# Designing a nanobody around a loop phenylalanine

A phenylalanine, flanked by glycine and proline, sits in a loop of the target, a DUF4242 domain-containing protein from Bdellovibrionales. Around it lie a second loop and several charged side chains. Every structure and outcome here comes from computation, with no laboratory measurement behind it.

Target sequence: MPKYVIERNIPGAGQMSETEWQQGSQKSCDVLREMGPAVQWVESYVTDDKVYCVYYAENEGLVSEHAQKAGFPADKISRVRRMIDPTTAEFNQPMGTKSQTTETQMRQ

Starting nanobody: QVQLQESGGGLVQAGGSLRLSCVASGRIDDNDWLVWFRQAPGKERKFVAAIWDVMTGYAESVKGRFTISRDNAKNTVHLQMNSLKPEDTAVYYCHSKGGTTLEEYWGKGTQVTVSS

This is the structural model for those sequences.
Amino acid sequence: MPKYVIERNIPGAGQMSETEWQQGSQKSCDVLREMGPAVQWVESYVTDDKVYCVYYAENEGLVSEHAQKAGFPADKISRVRRMIDPTTAEFNQPMGTKSQTTETQMRQ
Amino acid sequence: QVQLQESGGGLVQAGGSLRLSCVASGRIDDNDWLVWFRQAPGKERKFVAAIWDVMTGYAESVKGRFTISRDNAKNTVHLQMNSLKPEDTAVYYCHSKGGTTLEEYWGKGTQVTVSS
């Protein structure tokens, strides 16, 4: 199932209380329950004036539909093409080019 | 198109109160994010308070002194400002962000001056 990152410009988001975000989260969950399993909320990160949300959904249209029904702005919806983390630098799997030296240091 | 017009600013002594109003020319409802900002001379515009649905948020510097409220029937947002301090002196701006439309609007601002 594709993953999406949604950017929501919400001035003052970082100043909203835990109680207010509980109520907002409940509203989101109620809409998701109505829509069914083809769209799934993973997590969200609340910053000063922007919220970054991570969803799985069968398509972008379902992410937009959830936003419309819940009343949360979806200013930008980006499909995730690749996930990277510190292990990506280590090439611990046969998926990328590793720089390996098979030469002895005598040739330098 | 929505136009926002602030009113209720003025000169007040420290410890006093003011009530700001922001009237929208179009319909506002519970899905709209309604925000007050303020800008002191030579400084960046700063968040003061927001209301969305039943949720409210306040900058730490105004908690307990300011109250944001909304009257959807009158397309109006209010900011009740109590126990005013000289550092509250600024131009206060009304801002709206549509929760579904994503449209953003700003008022022209109203001056609040708190004398010591």
């Amino acid at each position: 199932m594709p993953k999406y990152v949604i950017e929501r410009n919400i001035p003052g988001a970082g100043q909203m209380s835990e109680t207010e975000w509980q109520q907002g989260s409940q509203k989101s969950c109620d809409v998701l329950r109505e829509m069914g399993p083809a769209v799934q909320w993973v997590e969200s990160y609340v910053t000063d004036d922007k919220v970054y949300c991570v969803y799985y959904a069968e398509n972008e249209g379902l992410v937009s539909e959830h936003a419309q029904k819940a009343g949360f702005p979806a200013d930008k919806i980006s499909r995730v093409r690749r996930m990277i983390d510190p292990t990506t630098a280590e090439f611990n799997q046969p998926m990328g080019t590793k720089s390996q030296t098979t030469e002895t240091q005598m040739r330098q | 198109q929505v136009q926002l017009q602030e009113s209720g600013g003025g000169l007040v002594q420290a410890g006093g109160s003011l009530r700001l109003s922001c009237v929208a020319s179009g319909r506002i409802d519970d899905n709209d994010w309604l925000v007050w900002f303020r800008q002191a001379p030579g400084k960046e515009r700063k968040f003061v308070a927001a209301i969305w649905d039943v949720m409210t948020g306040y900058a730490e510097s105004v908690k307990g002194r300011f109250t944001i409220s909304r009257d959807n029937a009158k397309n109006t947002v209010h900011l009740q400002m109590n126990s005013l301090k000289p550092e509250d002196t600024a131009v206060y701006y009304c801002h709206s962000k549509g929760g579904t439309t994503l449209e953003e609007y700003w008022g022209k601002g109203t001056q609040v001056t708190v004398s010591s």

Numbering runs sequentially along each chain, without an antibody scheme. Residues belong to the nanobody unless identified as the target's. Each step mutates the baseline, the best design so far, within its binding loops, CDR1 to CDR3.

## Step 1: K97Y, T100V, L102G

What happens when CDR3 takes on Tyr97, Val100 and Gly102?

Prediction: Computed binding goes down sharply, and no reliable complex emerges. In the baseline, Lys97 bonds to the backbone of target Asn9 and pairs with target Asp75, Thr100 meets target Gln68, and Leu102 covers target Pro73 through Asp75. Disturbing all these together probably removes too much support.

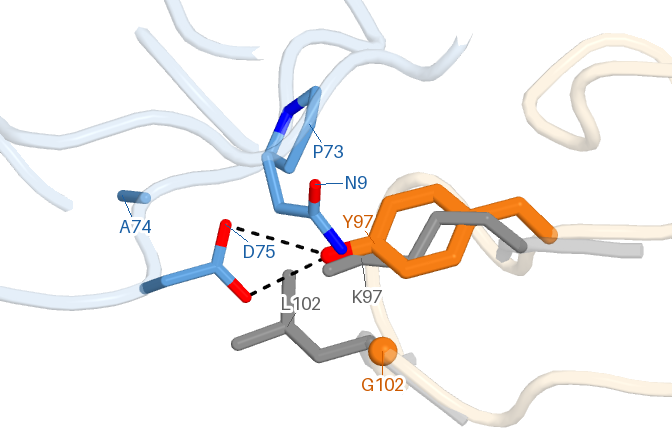
K97Y and L102G are shown with old side chains gray, new ones orange, and target Asn9, Pro73, Ala74 and Asp75 blue. In every panel, a dashed line is a polar contact in that particular model; only those that persist from model to model count as bonds in the text.

## Step 2: A50D, G99N

How do polar Asp50 and Asn99 compare with alanine and glycine?

Prediction: The pair is expected to reduce affinity. Asn99 gains a hydrogen bond to the backbone of target Gly71, but Thr100 leaves target Gln68. Asp50 also lies near target Glu20, where like charges may repel.

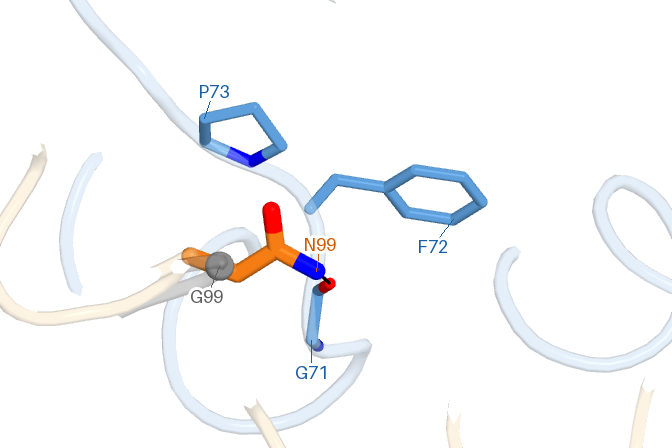
G99N appears beside target Gly71, Phe72 and Pro73.

## Step 3: T56K, G98S

What follows from Lys56 in CDR2 and Ser98 in CDR3?

Prediction: Computed binding goes up, and both mutations enter the baseline. Like their predecessors, Lys56 only grazes target Glu20 and Ser98 target Pro73. A positive charge near the glutamate may help, but the contacts offer no clear explanation.

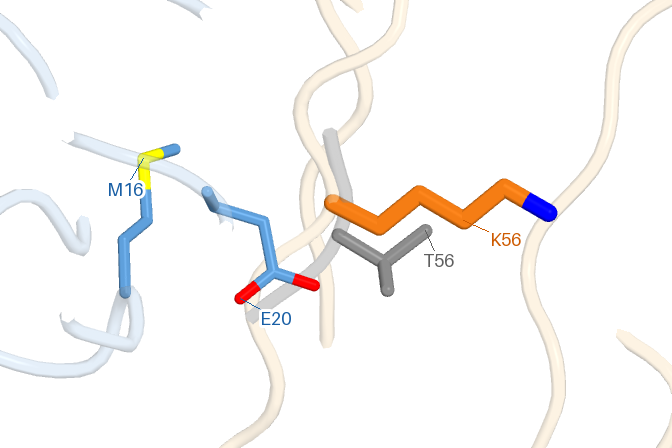
T56K is shown with target Met16 and Glu20.

## Step 4: K97R, T100P

How does CDR3 fare with Arg97 and Pro100?

Prediction: Computed binding goes down. Arg97 keeps lysine's bonds to target Asn9 and Asp75 but stops resting on target Pro73. Pro100 has less contact with target Gln68 than threonine does, and Trp33 loses target Phe72. Looser packing could explain the decline.

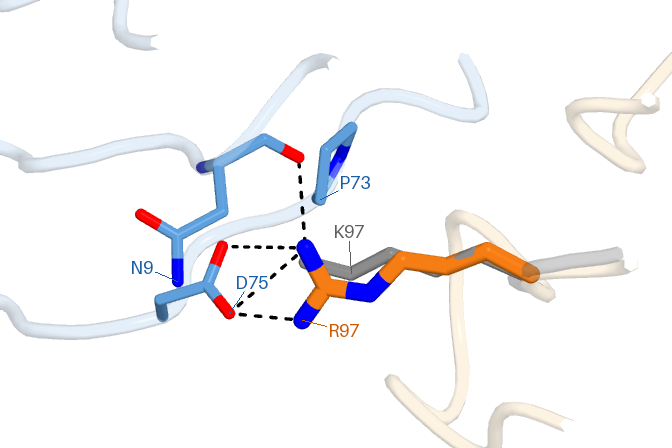
K97R appears with target Asn9, Pro73 and Asp75.

## Step 5: G99L, T100R

What do the larger Leu99 and Arg100 do?

Prediction: They are expected to reduce affinity. Leu99 settles against target Gly71 and Pro73, while Arg100 hardly reaches target Gln68. Trp52 shifts partners, and Trp33 loses its hydrogen bond to target Gly71 and its packing against target Phe72. Added bulk may be displacing these tryptophans.

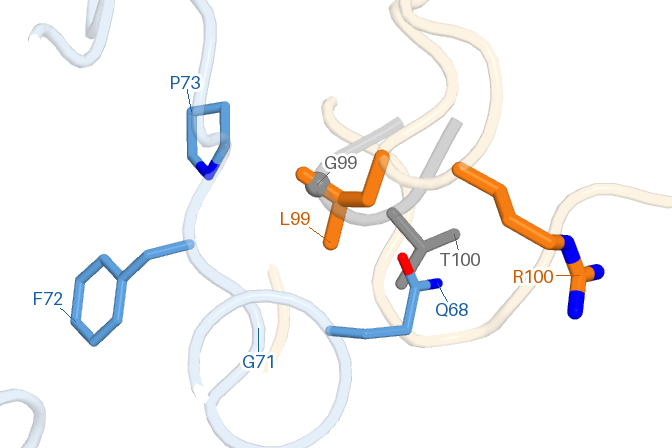
G99L and T100R are drawn with target Gln68, Gly71, Phe72 and Pro73.

## Step 6: V35Y, Y58T, K97R

What comes of combining Tyr35, Thr58 and Arg97?

Prediction: The combination is expected to enhance affinity and becomes the baseline. In CDR1, Tyr35 lies against target Pro11, which valine scarcely reaches. Thr58 stays peripheral, and Arg97 preserves lysine's polar bonds, although Leu102 loses some packing. Aromatic rings stack well on proline, making Tyr35 a plausible but unisolated contributor.

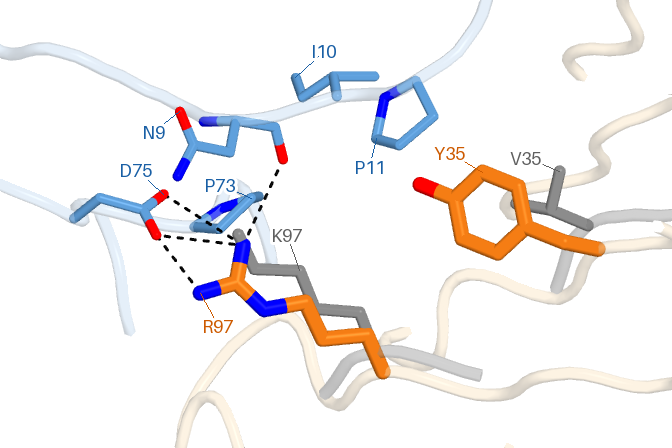
K97R and V35Y appear with target Asn9, Pro11, Pro73 and Asp75.

## Step 7: K56T, T58Y

What if CDR2 returns to its original Thr56 and Tyr58?

Prediction: Computed binding goes down. Thr56 hydrogen-bonds to target Glu20, as the backbone of Lys56 does, and either residue at 58 merely brushes target Gln15. Losing the positive charge might matter, but these similar contacts leave the cause open.

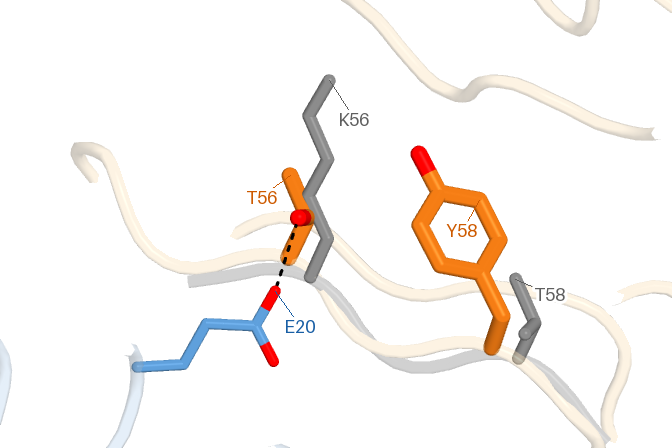
K56T and T58Y are shown with target Glu20.

## Step 8: R97D, L102Y

How does the interface respond to acidic Asp97 and aromatic Tyr102?

Prediction: Computed binding goes down steeply. Tyr102 retains leucine's contact with target Pro73, but Asp97 loses both the backbone hydrogen bond to target Asn9 and the salt bridge to target Asp75. A short acid cannot replace a long base opposite another acid, so charge reversal is the likelier cause.

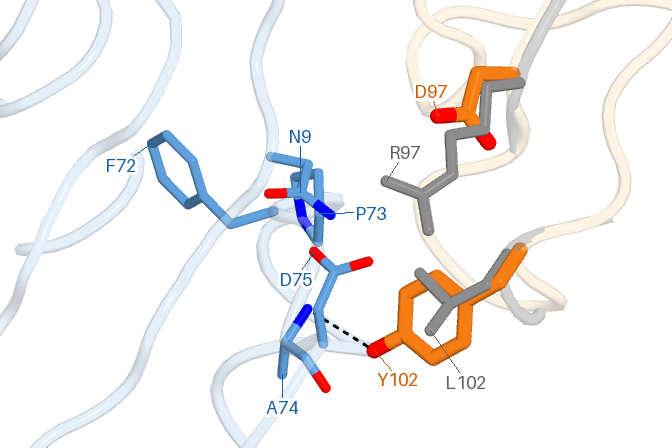
L102Y and R97D appear with target Asn9, Pro73 and Asp75.

## Step 9: Y35F, K56Q

What happens when Phe35 drops a hydroxyl and Gln56 drops a charge?

Prediction: Computed binding is essentially unchanged, so the baseline keeps Tyr35 and Lys56. Phe35 still covers target Pro11, and Gln56 still bonds through its backbone to target Glu20, though Asn31 slips off target Gly71. Neither hydroxyl nor charge appears essential.

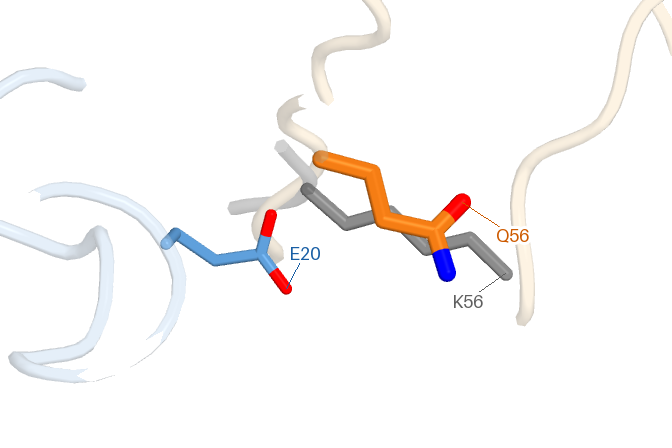
K56Q is drawn beside target Glu20.

## Step 10: Y35R, G57S, A59F

Where do Arg35, Ser57 and Phe59 take the design?

Prediction: They are expected to reduce affinity greatly, and the nanobody cannot be placed with confidence. Arg35 removes the ring lying on target Pro11, while the other mutations enlarge small residues near target Gln15. Either lost packing or crowding could be responsible.

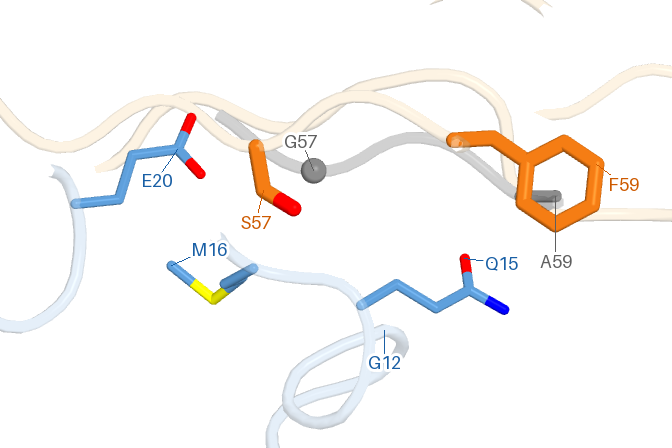
G57S and A59F appear with target Gly12, Gln15, Met16 and Glu20.

## Step 11: T58Y, G99E

What results from restoring Tyr58 alongside a new Glu99?

Prediction: Computed binding goes far down, leaving no dependable structure. Earlier baselines accommodate Tyr58, so suspicion falls more on Glu99, which adds bulk and charge where glycine skims the uncharged target loop from Gly71 to Pro73.

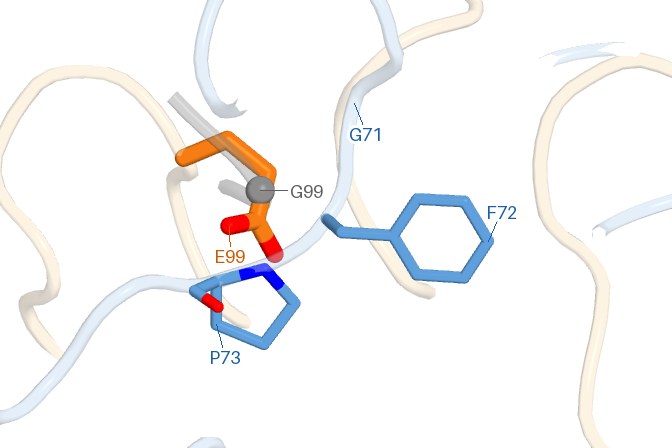
G99E is shown with target Gly71, Phe72 and Pro73.

## Step 12: Y35R, G57R

How do arginines at both 35 and 57 fare?

Prediction: This pair is expected to reduce affinity severely, and its binding arrangement is uncertain. The aromatic partner of target Pro11 is again removed, and a long, charged side chain may not fit where Gly57 approaches target Gln15 and Met16.

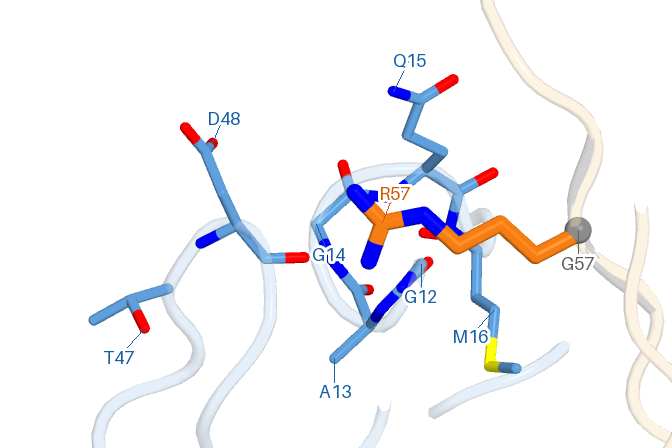
G57R, with the variant laid onto the earlier design's pose, appears near target Gly12 through Met16, Thr47 and Asp48.

## Step 13: N31W, R97H

What do the rings of Trp31 and His97 bring?

Prediction: Computed binding goes down. Trp31 replaces asparagine's hydrogen bond to target Lys27 with broader packing. His97 touches target Asn9 and Pro73 but lacks arginine's hydrogen bond and salt bridge. The extra packing, including some from Leu102, apparently fails to repay the lost polar bonds.

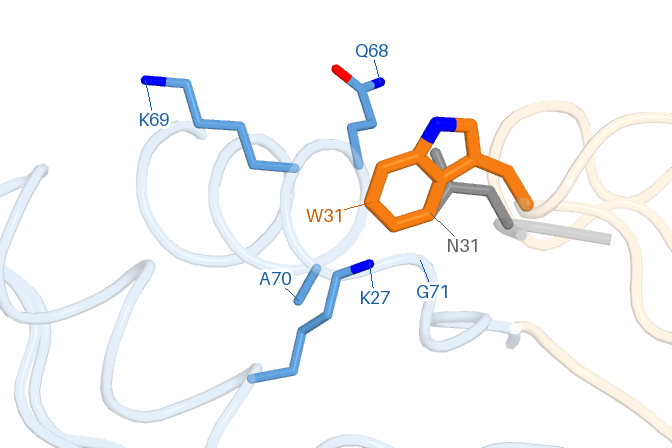
N31W is drawn with target Lys27, Ala70 and Gly71.

## Step 14: N31H, T58S

What about His31 paired with Ser58?

Prediction: These mutations are expected to enhance affinity, and both carry forward. His31 stays against target Gly71 while the hydrogen bond at this position moves from target Lys27 to the backbone of target Lys69. Ser58 remains marginal, but framework Lys63 gains a bond to the backbone of target Gln15. Either region could supply the benefit.

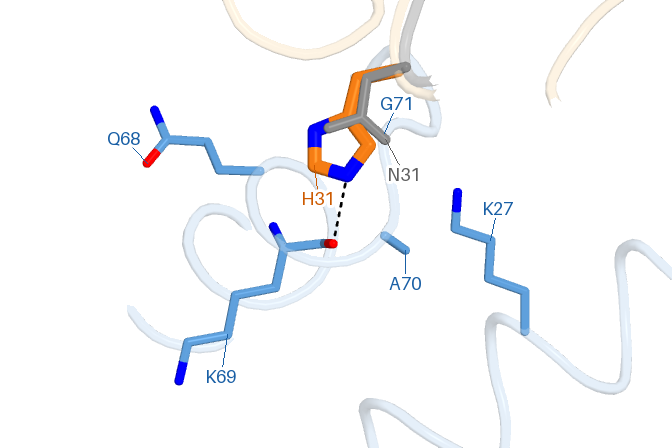
N31H appears with target Lys27, Lys69 and Gly71.

## Step 15: D30T, Y35E, A50K

How does redistributing charge through Thr30, Glu35 and Lys50 play out?

Prediction: Computed binding goes down drastically, with no trustworthy complex. The original Asp30 only grazes target Lys27. Positions 35 and 50 face nonpolar target Pro11 and Met16, where burying charges is probably costly.

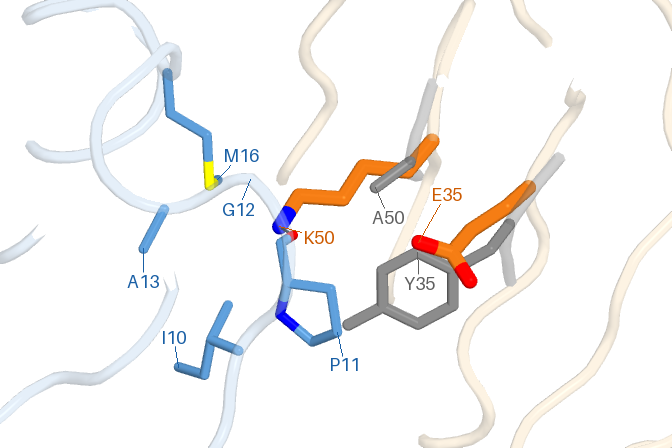
A50K and Y35E are shown with target Ile10, Pro11 and Met16.

## Step 16: S98N, T100P

What happens with Asn98 and Pro100 in this CDR3?

Prediction: Computed binding goes up, giving a new baseline. Pro100 keeps threonine's contact with target Gln68 and adds target Gly71. Position 98 still has no lasting partner, and His31 loses its bond to target Lys69. Proline may steady the loop, but its presence in step 4 suggests that any benefit depends on context.

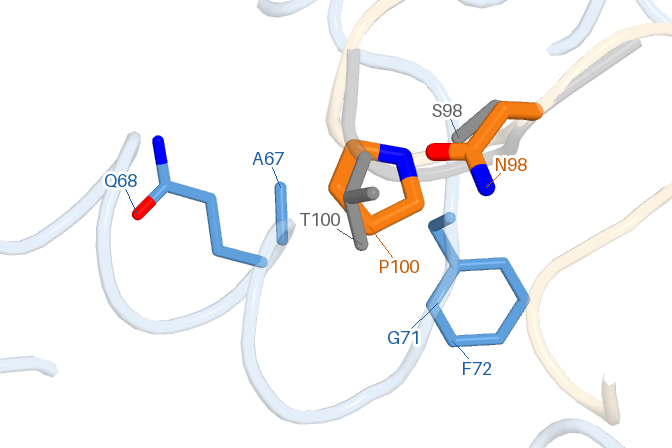
T100P and S98N appear with target Ala67, Gln68, Gly71 and Phe72.

## Step 17: W33Y, D53S

How do Tyr33 and Ser53 compare with tryptophan and aspartate?

Prediction: They are expected to reduce affinity substantially. Both find hydrogen bonds to the target backbone, but Tyr33 gives up target Ile10 and Gly71, and Ser53 forfeits the salt bridge to target Lys27. Trp52 also loses target Lys27 and Gly71, suggesting that these residues work as a unit.

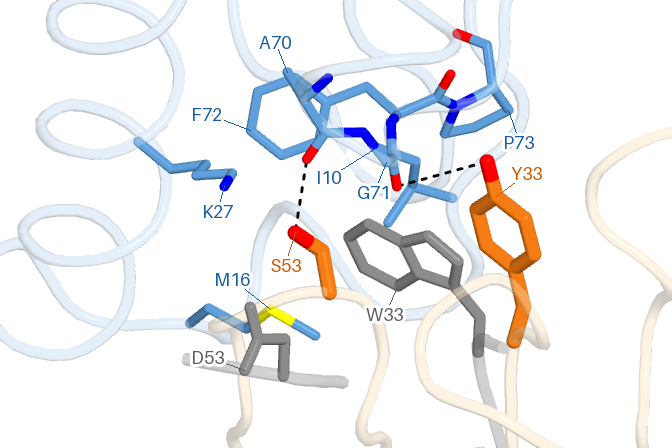
W33Y and D53S are drawn with target Ile10, Lys27 and Ala70 through Pro73.

## Step 18: W52L, G99V

What is the effect of aliphatic Leu52 and Val99?

Prediction: Computed binding goes down heavily. Trp52 spans target Lys27, Gly71 and Phe72 and donates a hydrogen bond, whereas Leu52 rests only on target Met16. Val99 gains packing against target Phe72 and Pro73, but His31, Lys56 and Pro100 all lose contacts, hinting at a wider shift.

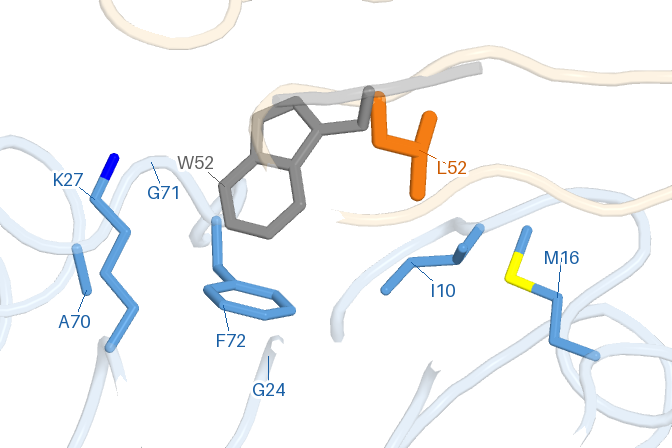
W52L appears with target Met16, Lys27, Gly71 and Phe72.

## Step 19: G57T, A59E

What do Thr57 and Glu59 do in CDR2?

Prediction: The pair is expected to reduce affinity. Unlike glycine, Thr57 packs against target Gln15 and Met16 and bonds to the former's backbone, while Glu59 stays peripheral. However, Trp52 loses its hydrogen bond to target Gly71, which may outweigh those gains.

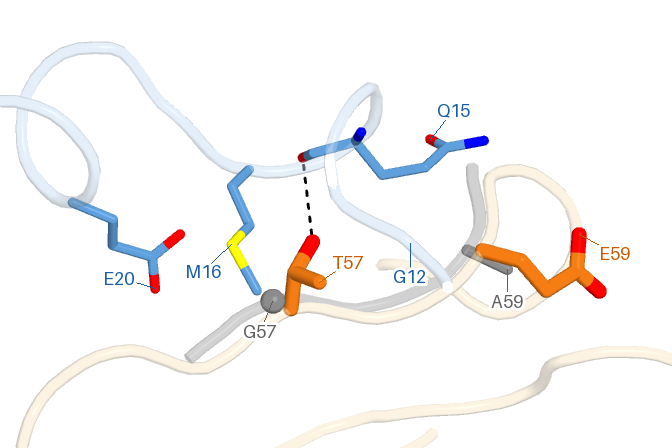
G57T and A59E are shown with target Gly12, Gln15, Met16 and Glu20.

## The resulting design

The best design is the baseline from step 16, carrying N31H, V35Y, T56K, Y58S, K97R, G98N and T100P. Its computed binding is far above the starting nanobody's, and its interface is modelled with confidence.

Final sequence: QVQLQESGGGLVQAGGSLRLSCVASGRIDDHDWLYWFRQAPGKERKFVAAIWDVMKGSAESVKGRFTISRDNAKNTVHLQMNSLKPEDTAVYYCHSRNGPTLEEYWGKGTQVTVSS

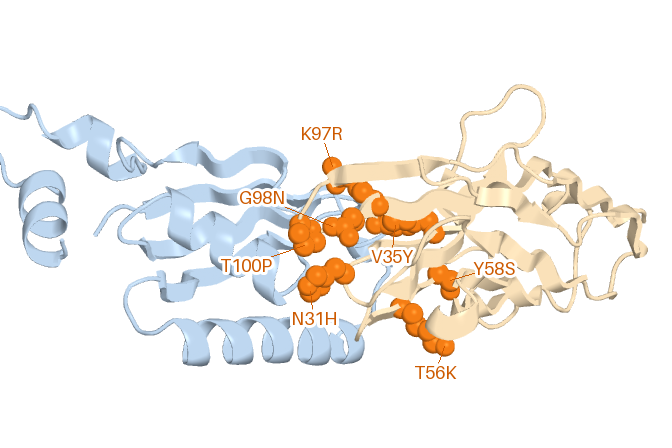
The whole final complex shows the target in pale blue and the nanobody in pale orange, with side chains that differ from the start as orange spheres.

## What this target wants from a binder

The predictions favor an aromatic core. Trp33 and Trp52 both pack against target Phe72 and hydrogen-bond to the backbone of target Gly71. Tyrosine or phenylalanine at 35 joins framework Phe37 and Phe47 around target Pro11, while Met55 covers target Met16 and the adjacent helix.

Around that core, they favor complementary charges: Asp53 opposite target Lys27, and arginine or lysine at 97 to reach target Asp75 and the backbone of target Asn9. Position 56 can engage target Glu20 through its backbone without being charged. His31, a small polar residue at 58 and Pro100 accompany gains, though none is tested alone.

The predictions disfavor charges at 35 or 50, an acid at 97, smaller replacements for the tryptophans, and side chains in place of Gly57 or Gly99, all judged from combined mutations. New local contacts tend not to raise computed binding when they come at the expense of the core.